The target is a putative quinol monooxygenase from Ectobacillus.

Target sequence: MIIIHATLTIDATKEALFLQEITPLLEASRAEEGNISYTLTKNAQKENEFIMVEVWKDLRAVSAHNTSTHFTAFSENARDFVIAPIELKMYEASTLK

Starting minibinder sequence: QNEEEEEEEEELAELARAARAQIARYERLMKLYKEAIKRVPRGGGGDEEARRQFLAYYQIAAYRRKYARKLLERAEEEEEERRRRQ

Predicted starting complex, target first:
């Protein structure tokens, strides 16, 4: 199981448009085979900080997402909203029994 | 078993090749945007917006490169682990 945290810092004046335009990414990503979850969260302590929390079955699922048209389209659109480097962390994990 | 192992090895190699191609693509884009930032004239509100846009493009390319690098590193590690088992 692979967990991904992508931290985005968004232009505060464009947040509503960002939330509207990210919806196709969320829907298409959740429909991918091997996606366990795909959730956009907002940092309650920072007005303009969002974290995408992604959970994938395996490396193949992450690779398919990375080459998908919806992820590429999002990254192109994100150029209009992002005002700082995107922080990326990936973990290999298993659910505790 | 051998057919399943062979399929997994081919899949890992394909993942690694795709990741390498993306790393090269985004490295070229990062260089392009870095040069574009240097060529934006200083001063004026329009020039600041152009610089911000190129910086955002650079940041997205860097993110995509890092995403592909992490995939490549994991795929190569798994390939090495499989070779040790053979």
């Amino acid at each position: 199981m692979i967990i991904i945290h992508a931290t985005l810092t968004i232009d505060a004046t464009k947040e509503a448009l960002f939330l509207q335009e990210i919806t196709p990414l969320l829907e298409a990503s959740r429909a991918e085979e091997g996606n366990i979850s795909y959730t956009l969260t907002k940092n309650a302590q920072k007005e303009n900080e969002f974290i995408m929390v992604e959970v994938w079955k395996d490396l193949r699922a992450v690779s398919a997402h990375n080459t998908s048209t919806h992820f590429t389209a999002f990254s192109e659109n994100a150029r209009d909203f992002v005002i700082a480097p995107i922080e990326l962390k990936m973990y290999e994990a298993s659910t505790l029994k | 078993q051998n057919e399943e192992e062979e399929e997994e090895e081919e899949e890992l190699a394909e993942l690694a090749r795709a990741a390498r191609a993306q790393i090269a693509r985004y490295e070229r884009l990062m260089k392009l945007y870095k040069e574009a930032i240097k060529r934006v004239p200083r001063g004026g509100g329009g020039d600041e917006e152009a610089r911000r846009q190129f910086l955002a493009y650079y940041q997205i390319a860097a993110y995509r490169r890092k995403y592909a690098r992490k995939l490549l590193e994991r795929a190569e590690e798994e390939e090495e682990e499989r070779r040790r088992r053979q």

All structures and outcomes here are computed predictions, not laboratory measurements.

We begin with histidine in place of Tyr63, on the binder's second helix, which is predicted to make it bind the target far worse. The tyrosine rests against a hydrophobic patch formed by the target's Ala6, Phe71, Ile86 and Leu88. Histidine is smaller and more polar, so it may cover that patch poorly, but the variant cannot be placed reliably enough to tell. The starting design remains the running best.

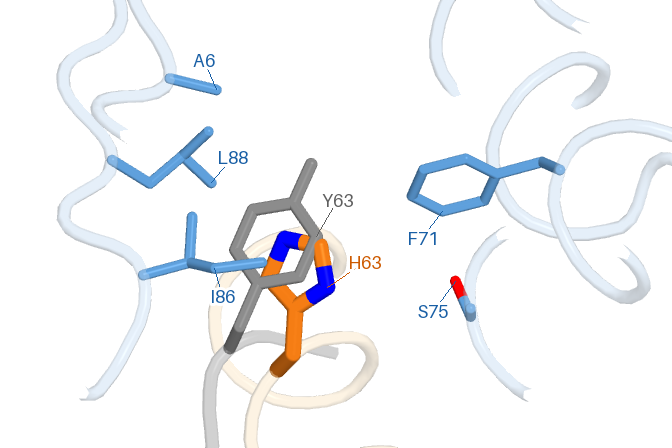
Histidine (orange) in place of the binder's Tyr63 (gray), with the target's Ala6, Phe71, Ile86 and Leu88 in blue. These views use one predicted model apiece and draw its polar contacts as dashes; the text counts only contacts that most of the models share.

With leucine in place of Tyr57, also on the second helix, computed affinity improves over the running best. Both side chains lie against the target's Arg79. The gains appear elsewhere: the binder's Arg52 forms a hydrogen bond to the backbone of that arginine, and the binder's Arg64 forms one to the target's Thr72. Perhaps the smaller leucine lets the helix settle more favorably. Leu57 is carried forward.

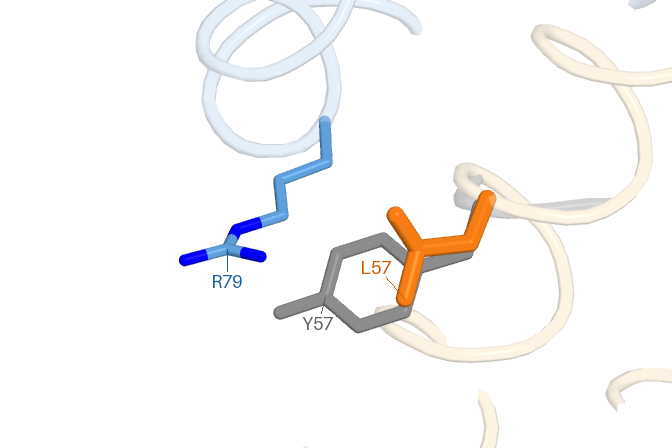
Leucine in place of the binder's Tyr57, beside the target's Arg79.

Histidine in place of Tyr63, now on the Leu57 design, gives predicted binding far worse than that of the running best. The histidine reaches the target's Ile86 and Leu88 but loses Ala6 and Phe71. The binder's Tyr67 also leaves Phe71, and its Arg64 loses a hydrogen bond to the target's Ser75. New hydrogen bonds from the binder's Gln22 and Tyr26 apparently do not compensate, and Tyr63 stays.

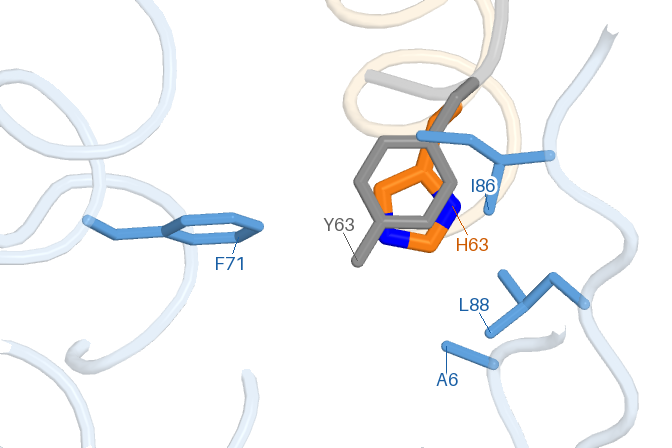
Histidine in place of the binder's Tyr63, with the target's Ala6, Phe71, Ile86 and Leu88.

The modelled interface with threonine in place of Gln22, on the binder's first helix, is likely about as good as that of the running best. Either side chain only grazes the target's Asn66 and Thr67, so in this design the exchange of polar residues seems to have little to disturb. The substitution is not kept.

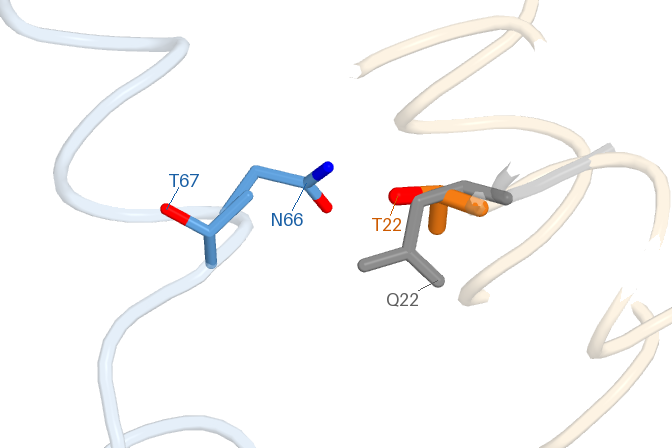
Threonine in place of the binder's Gln22, near the target's Asn66 and Thr67.

Tryptophan in place of Arg74, on the second helix, is expected to make the binder bind far worse. The arginine touches the target's Leu59 and forms a salt bridge with its Glu92. Tryptophan keeps Leu59 and adds the target's Ile2 and Met90, but its neutral ring cannot form a salt bridge. The binder's Arg64 also loses its bond to the target's Ser75. Extra hydrophobic contact looks like a poor trade for the charge pair, and Arg74 stays.

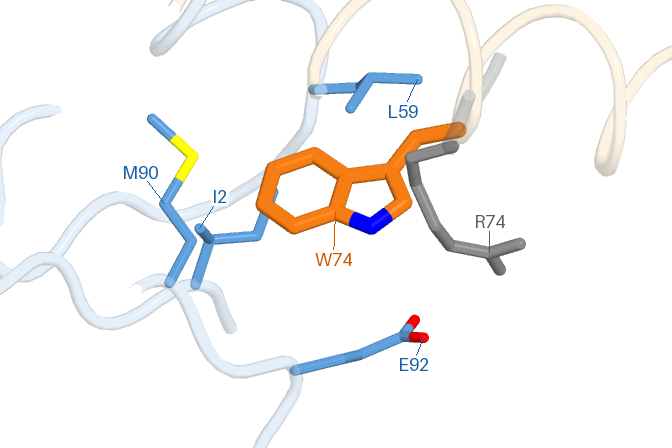
Tryptophan in place of the binder's Arg74, with the target's Ile2, Leu59, Met90 and Glu92.

The next step puts alanine in place of Gln53, on the second helix, and affinity in silico falls far below the running best. The glutamine's amide makes a hydrogen bond to the target's Asp80, whereas alanine's methyl group only leans on the target's Arg79. The binder's Arg52 also loses its bond to the Arg79 backbone, though it moves away from the like charge of the target's Lys14. The lost bonds probably outweigh that relief, and Gln53 is retained.

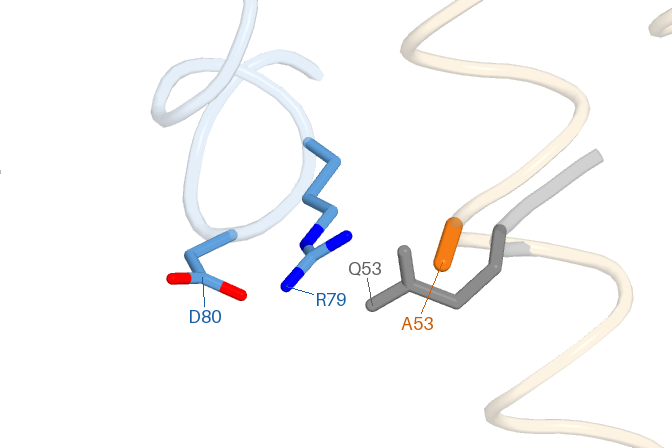
Alanine in place of the binder's Gln53, with the target's Arg79 and Asp80.

With leucine in place of Arg64, midway along the second helix, predicted binding is far worse than that of the running best. The arginine lies against the target's Phe71 and makes hydrogen bonds to its Thr72, its Ser75 and the backbone of its Asn66. A leucine side chain can make none of these bonds. The variant has no trustworthy placement, so its contacts are unknown, and it is set aside.

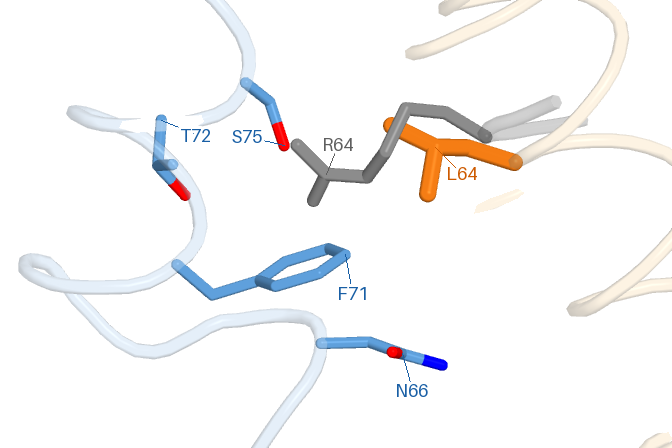
Leucine in place of the binder's Arg64, with the target's Asn66, Phe71, Thr72 and Ser75.

For isoleucine in place of Arg64, the modelled interface is likely far worse than that of the running best. Isoleucine still touches the target's Phe71, but the arginine's hydrogen bonds are gone, and the binder's Tyr67 loses its own contact with Phe71. Hydrophobic contact alone appears insufficient here, and the substitution is dropped.

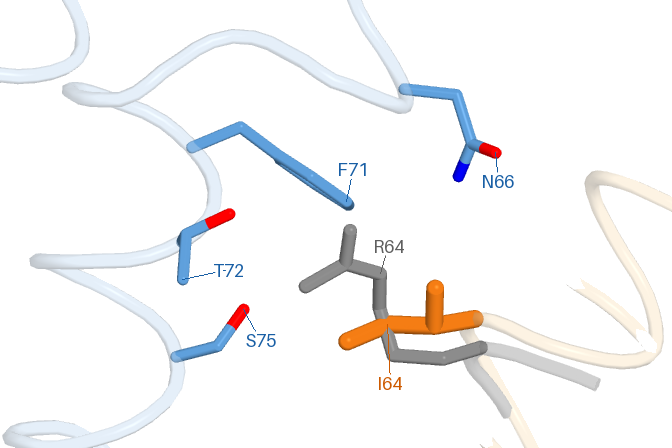
Isoleucine in place of the binder's Arg64, with the target's Asn66, Phe71, Thr72 and Ser75.

Valine in place of Arg64 is predicted to make the binder bind far worse, and no dependable bound arrangement emerges. Like leucine and isoleucine, valine lacks both arginine's reach and its hydrogen bond donors. Together these variants suggest that the site needs a long side chain with a polar tip. Arg64 stays.

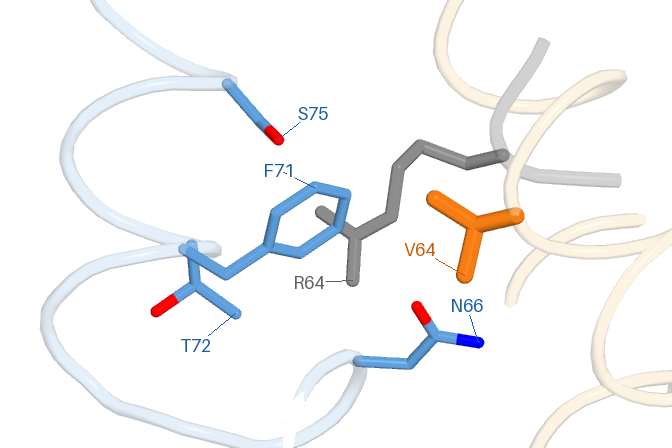
Valine in place of the binder's Arg64, with the target's Asn66, Phe71, Thr72 and Ser75.

With histidine in place of Arg74, computed affinity declines steeply relative to the running best. Histidine, shorter and mostly uncharged, keeps the contact with the target's Leu59 but not the salt bridge to its Glu92. As with tryptophan, the bond from the binder's Arg64 to the target's Ser75 disappears too. The missing charge pair is the most direct explanation that fits both rings, and Arg74 is retained.

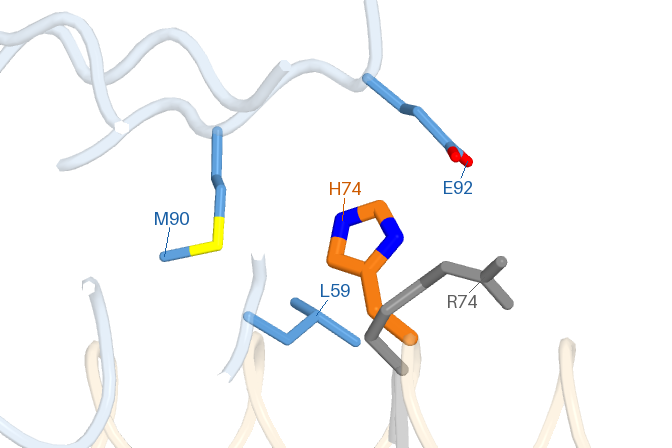
Histidine in place of the binder's Arg74, with the target's Leu59, Met90 and Glu92.

Isoleucine in place of Tyr67, on the second helix, gives better predicted binding than the running best. The tyrosine contacts the target's Ile4, Val62, Asn66, Phe71 and Leu88, of which isoleucine keeps only Asn66 and Leu88. A few neighboring contacts also go, including the bond from the binder's Arg64 to the target's Ser75, which therefore seems dispensable.

In exchange, the binder's first helix engages: Gln22 makes hydrogen bonds to the target's Ser63 and Asn66, and Tyr26 makes one to the Asn66 backbone. Removing the bulky ring may allow a better overall fit, which shows why we look beyond the substituted residue. Ile67 joins Leu57 in the running best.

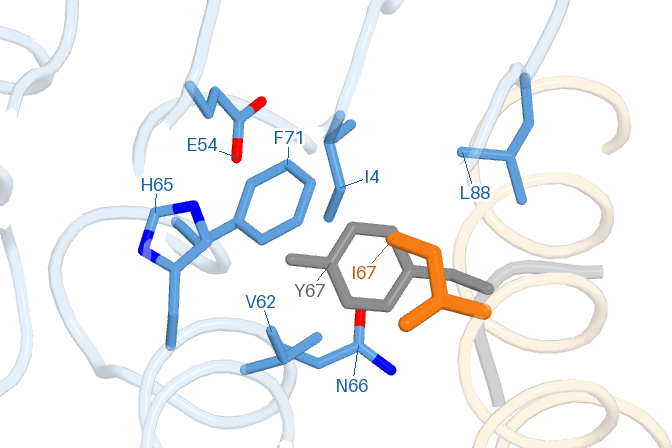
Isoleucine in place of the binder's Tyr67, with target residues including Ile4, Val62, Asn66, Phe71 and Leu88.

With histidine in place of Tyr63 on this new background, the modelled interface is likely about equal to that of the running best. Histidine again keeps the target's Ile86 and Leu88 while losing Ala6 and Phe71, and the binder's Glu49 comes near the like-charged Asp80 of the target. The local contacts do not explain why a formerly costly substitution is now tolerated. Possibly the fit with Ile67 depends less on a large ring at position 63. Tyr63 stays.

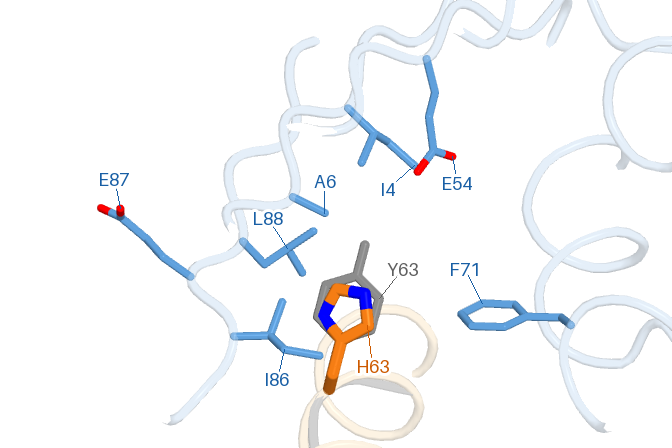
Histidine in place of the binder's Tyr63, with target residues including Ala6, Phe71, Ile86 and Leu88.

Glycine in place of Leu32, on the binder's first helix, is expected to make little difference to binding. Neither residue has a lasting contact with the target. Glycine generally destabilizes helices, but no such cost shows in this outcome. The running best keeps Leu32.

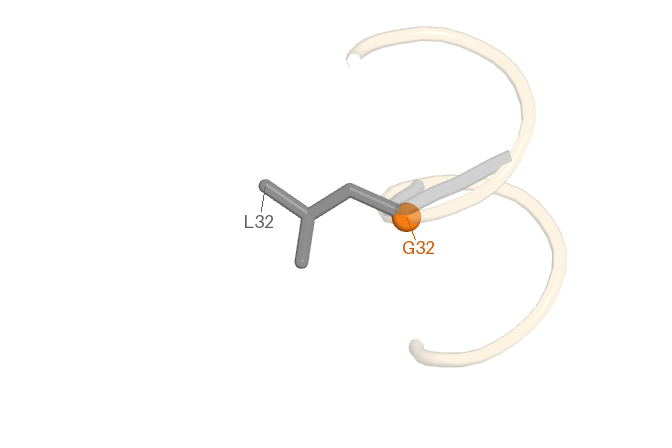
Glycine in place of the binder's Leu32.

In silico, the variant with glutamine in place of Lys66, on the second helix, has affinity on par with the running best. Both side chains rest on the target's Leu88, which suggests that the contact relies on their methylene groups more than on charge. The substitution is not adopted.

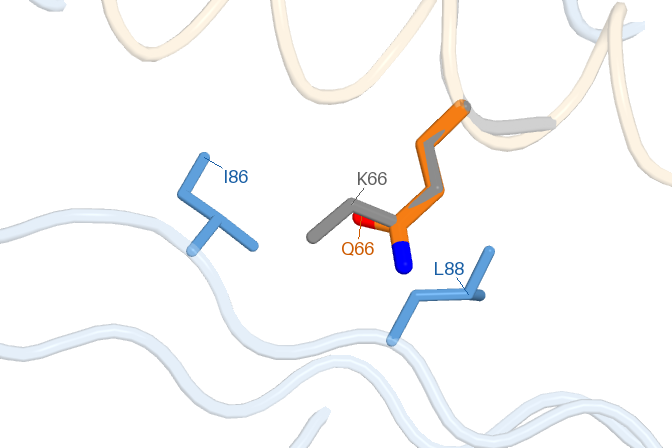
Glutamine in place of the binder's Lys66, with the target's Ile86 and Leu88.

With aspartate in place of Glu5, early in the binder's first helix, predicted binding is about level with the running best. Both residues are acidic, and neither consistently meets the target. The binder's Arg52 no longer sits near the target's Lys14, but this brings no evident benefit, and Glu5 stays.

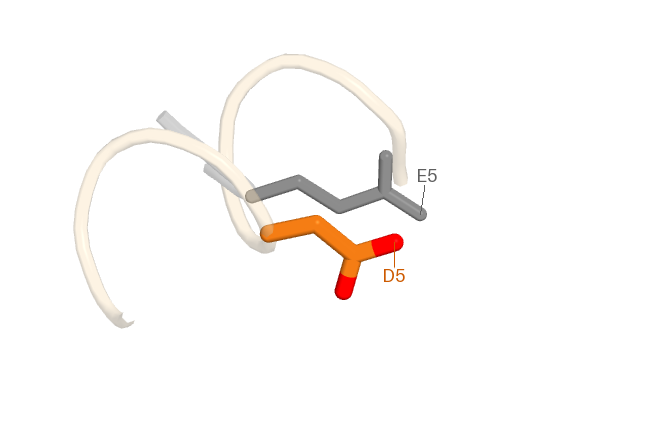
Aspartate in place of the binder's Glu5.

For arginine in place of Lys31, also on the first helix, the modelled interface is likely comparable to that of the running best. This step preserves a positive charge at a position that makes no stable contact with the target before or after, and it is not carried forward.

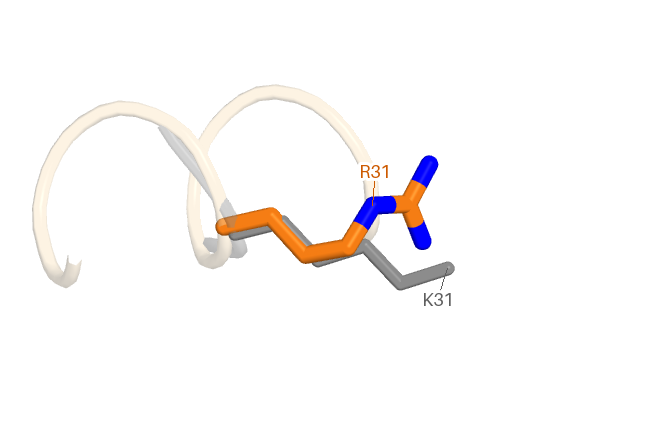
Arginine in place of the binder's Lys31.

The best design overall has leucine in place of Tyr57 and isoleucine in place of Tyr67, and it is predicted to bind far better than the start, with a confidently modelled interface.

Final sequence: QNEEEEEEEEELAELARAARAQIARYERLMKLYKEAIKRVPRGGGGDEEARRQFLALYQIAAYRRKIARKLLERAEEEEEERRRRQ

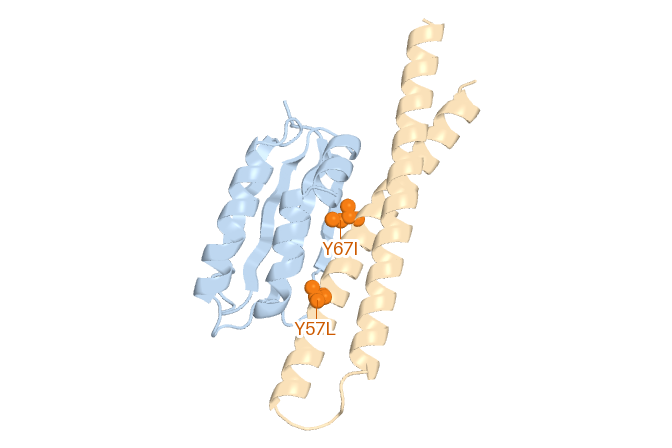
The whole final complex, with the target pale blue, the binder pale orange and the substituted Leu57 and Ile67 side chains as orange spheres.

Against this target, the predictions favor a binder whose second helix combines polar anchors with moderately sized hydrophobic side chains. The anchors are Arg64, bonding to the target's Thr72 and Asn66 backbone; Arg74, pairing with the target's Glu92; and Gln53, bonding to the target's Asp80. Aliphatic residues are preferred to tyrosine at binder position 57, against the target's Arg79, and at 67, against its Asn66 and Leu88. Tyrosine is the safer choice at binder position 63, covering the hydrophobic patch around the target's Phe71, since histidine is tolerated only alongside Ile67.

The binder's Gln22 and Tyr26 add hydrogen bonds in the final model, and its Ile60 and Leu71 add packing, though no step tests them in that design. Binder positions 5, 31, 32 and 66 tolerate the substitutions tried but gain nothing from them. What the predictions disfavor most consistently is giving up a polar anchor, so avoid alanine at 53, aliphatic side chains at 64 and neutral rings at 74.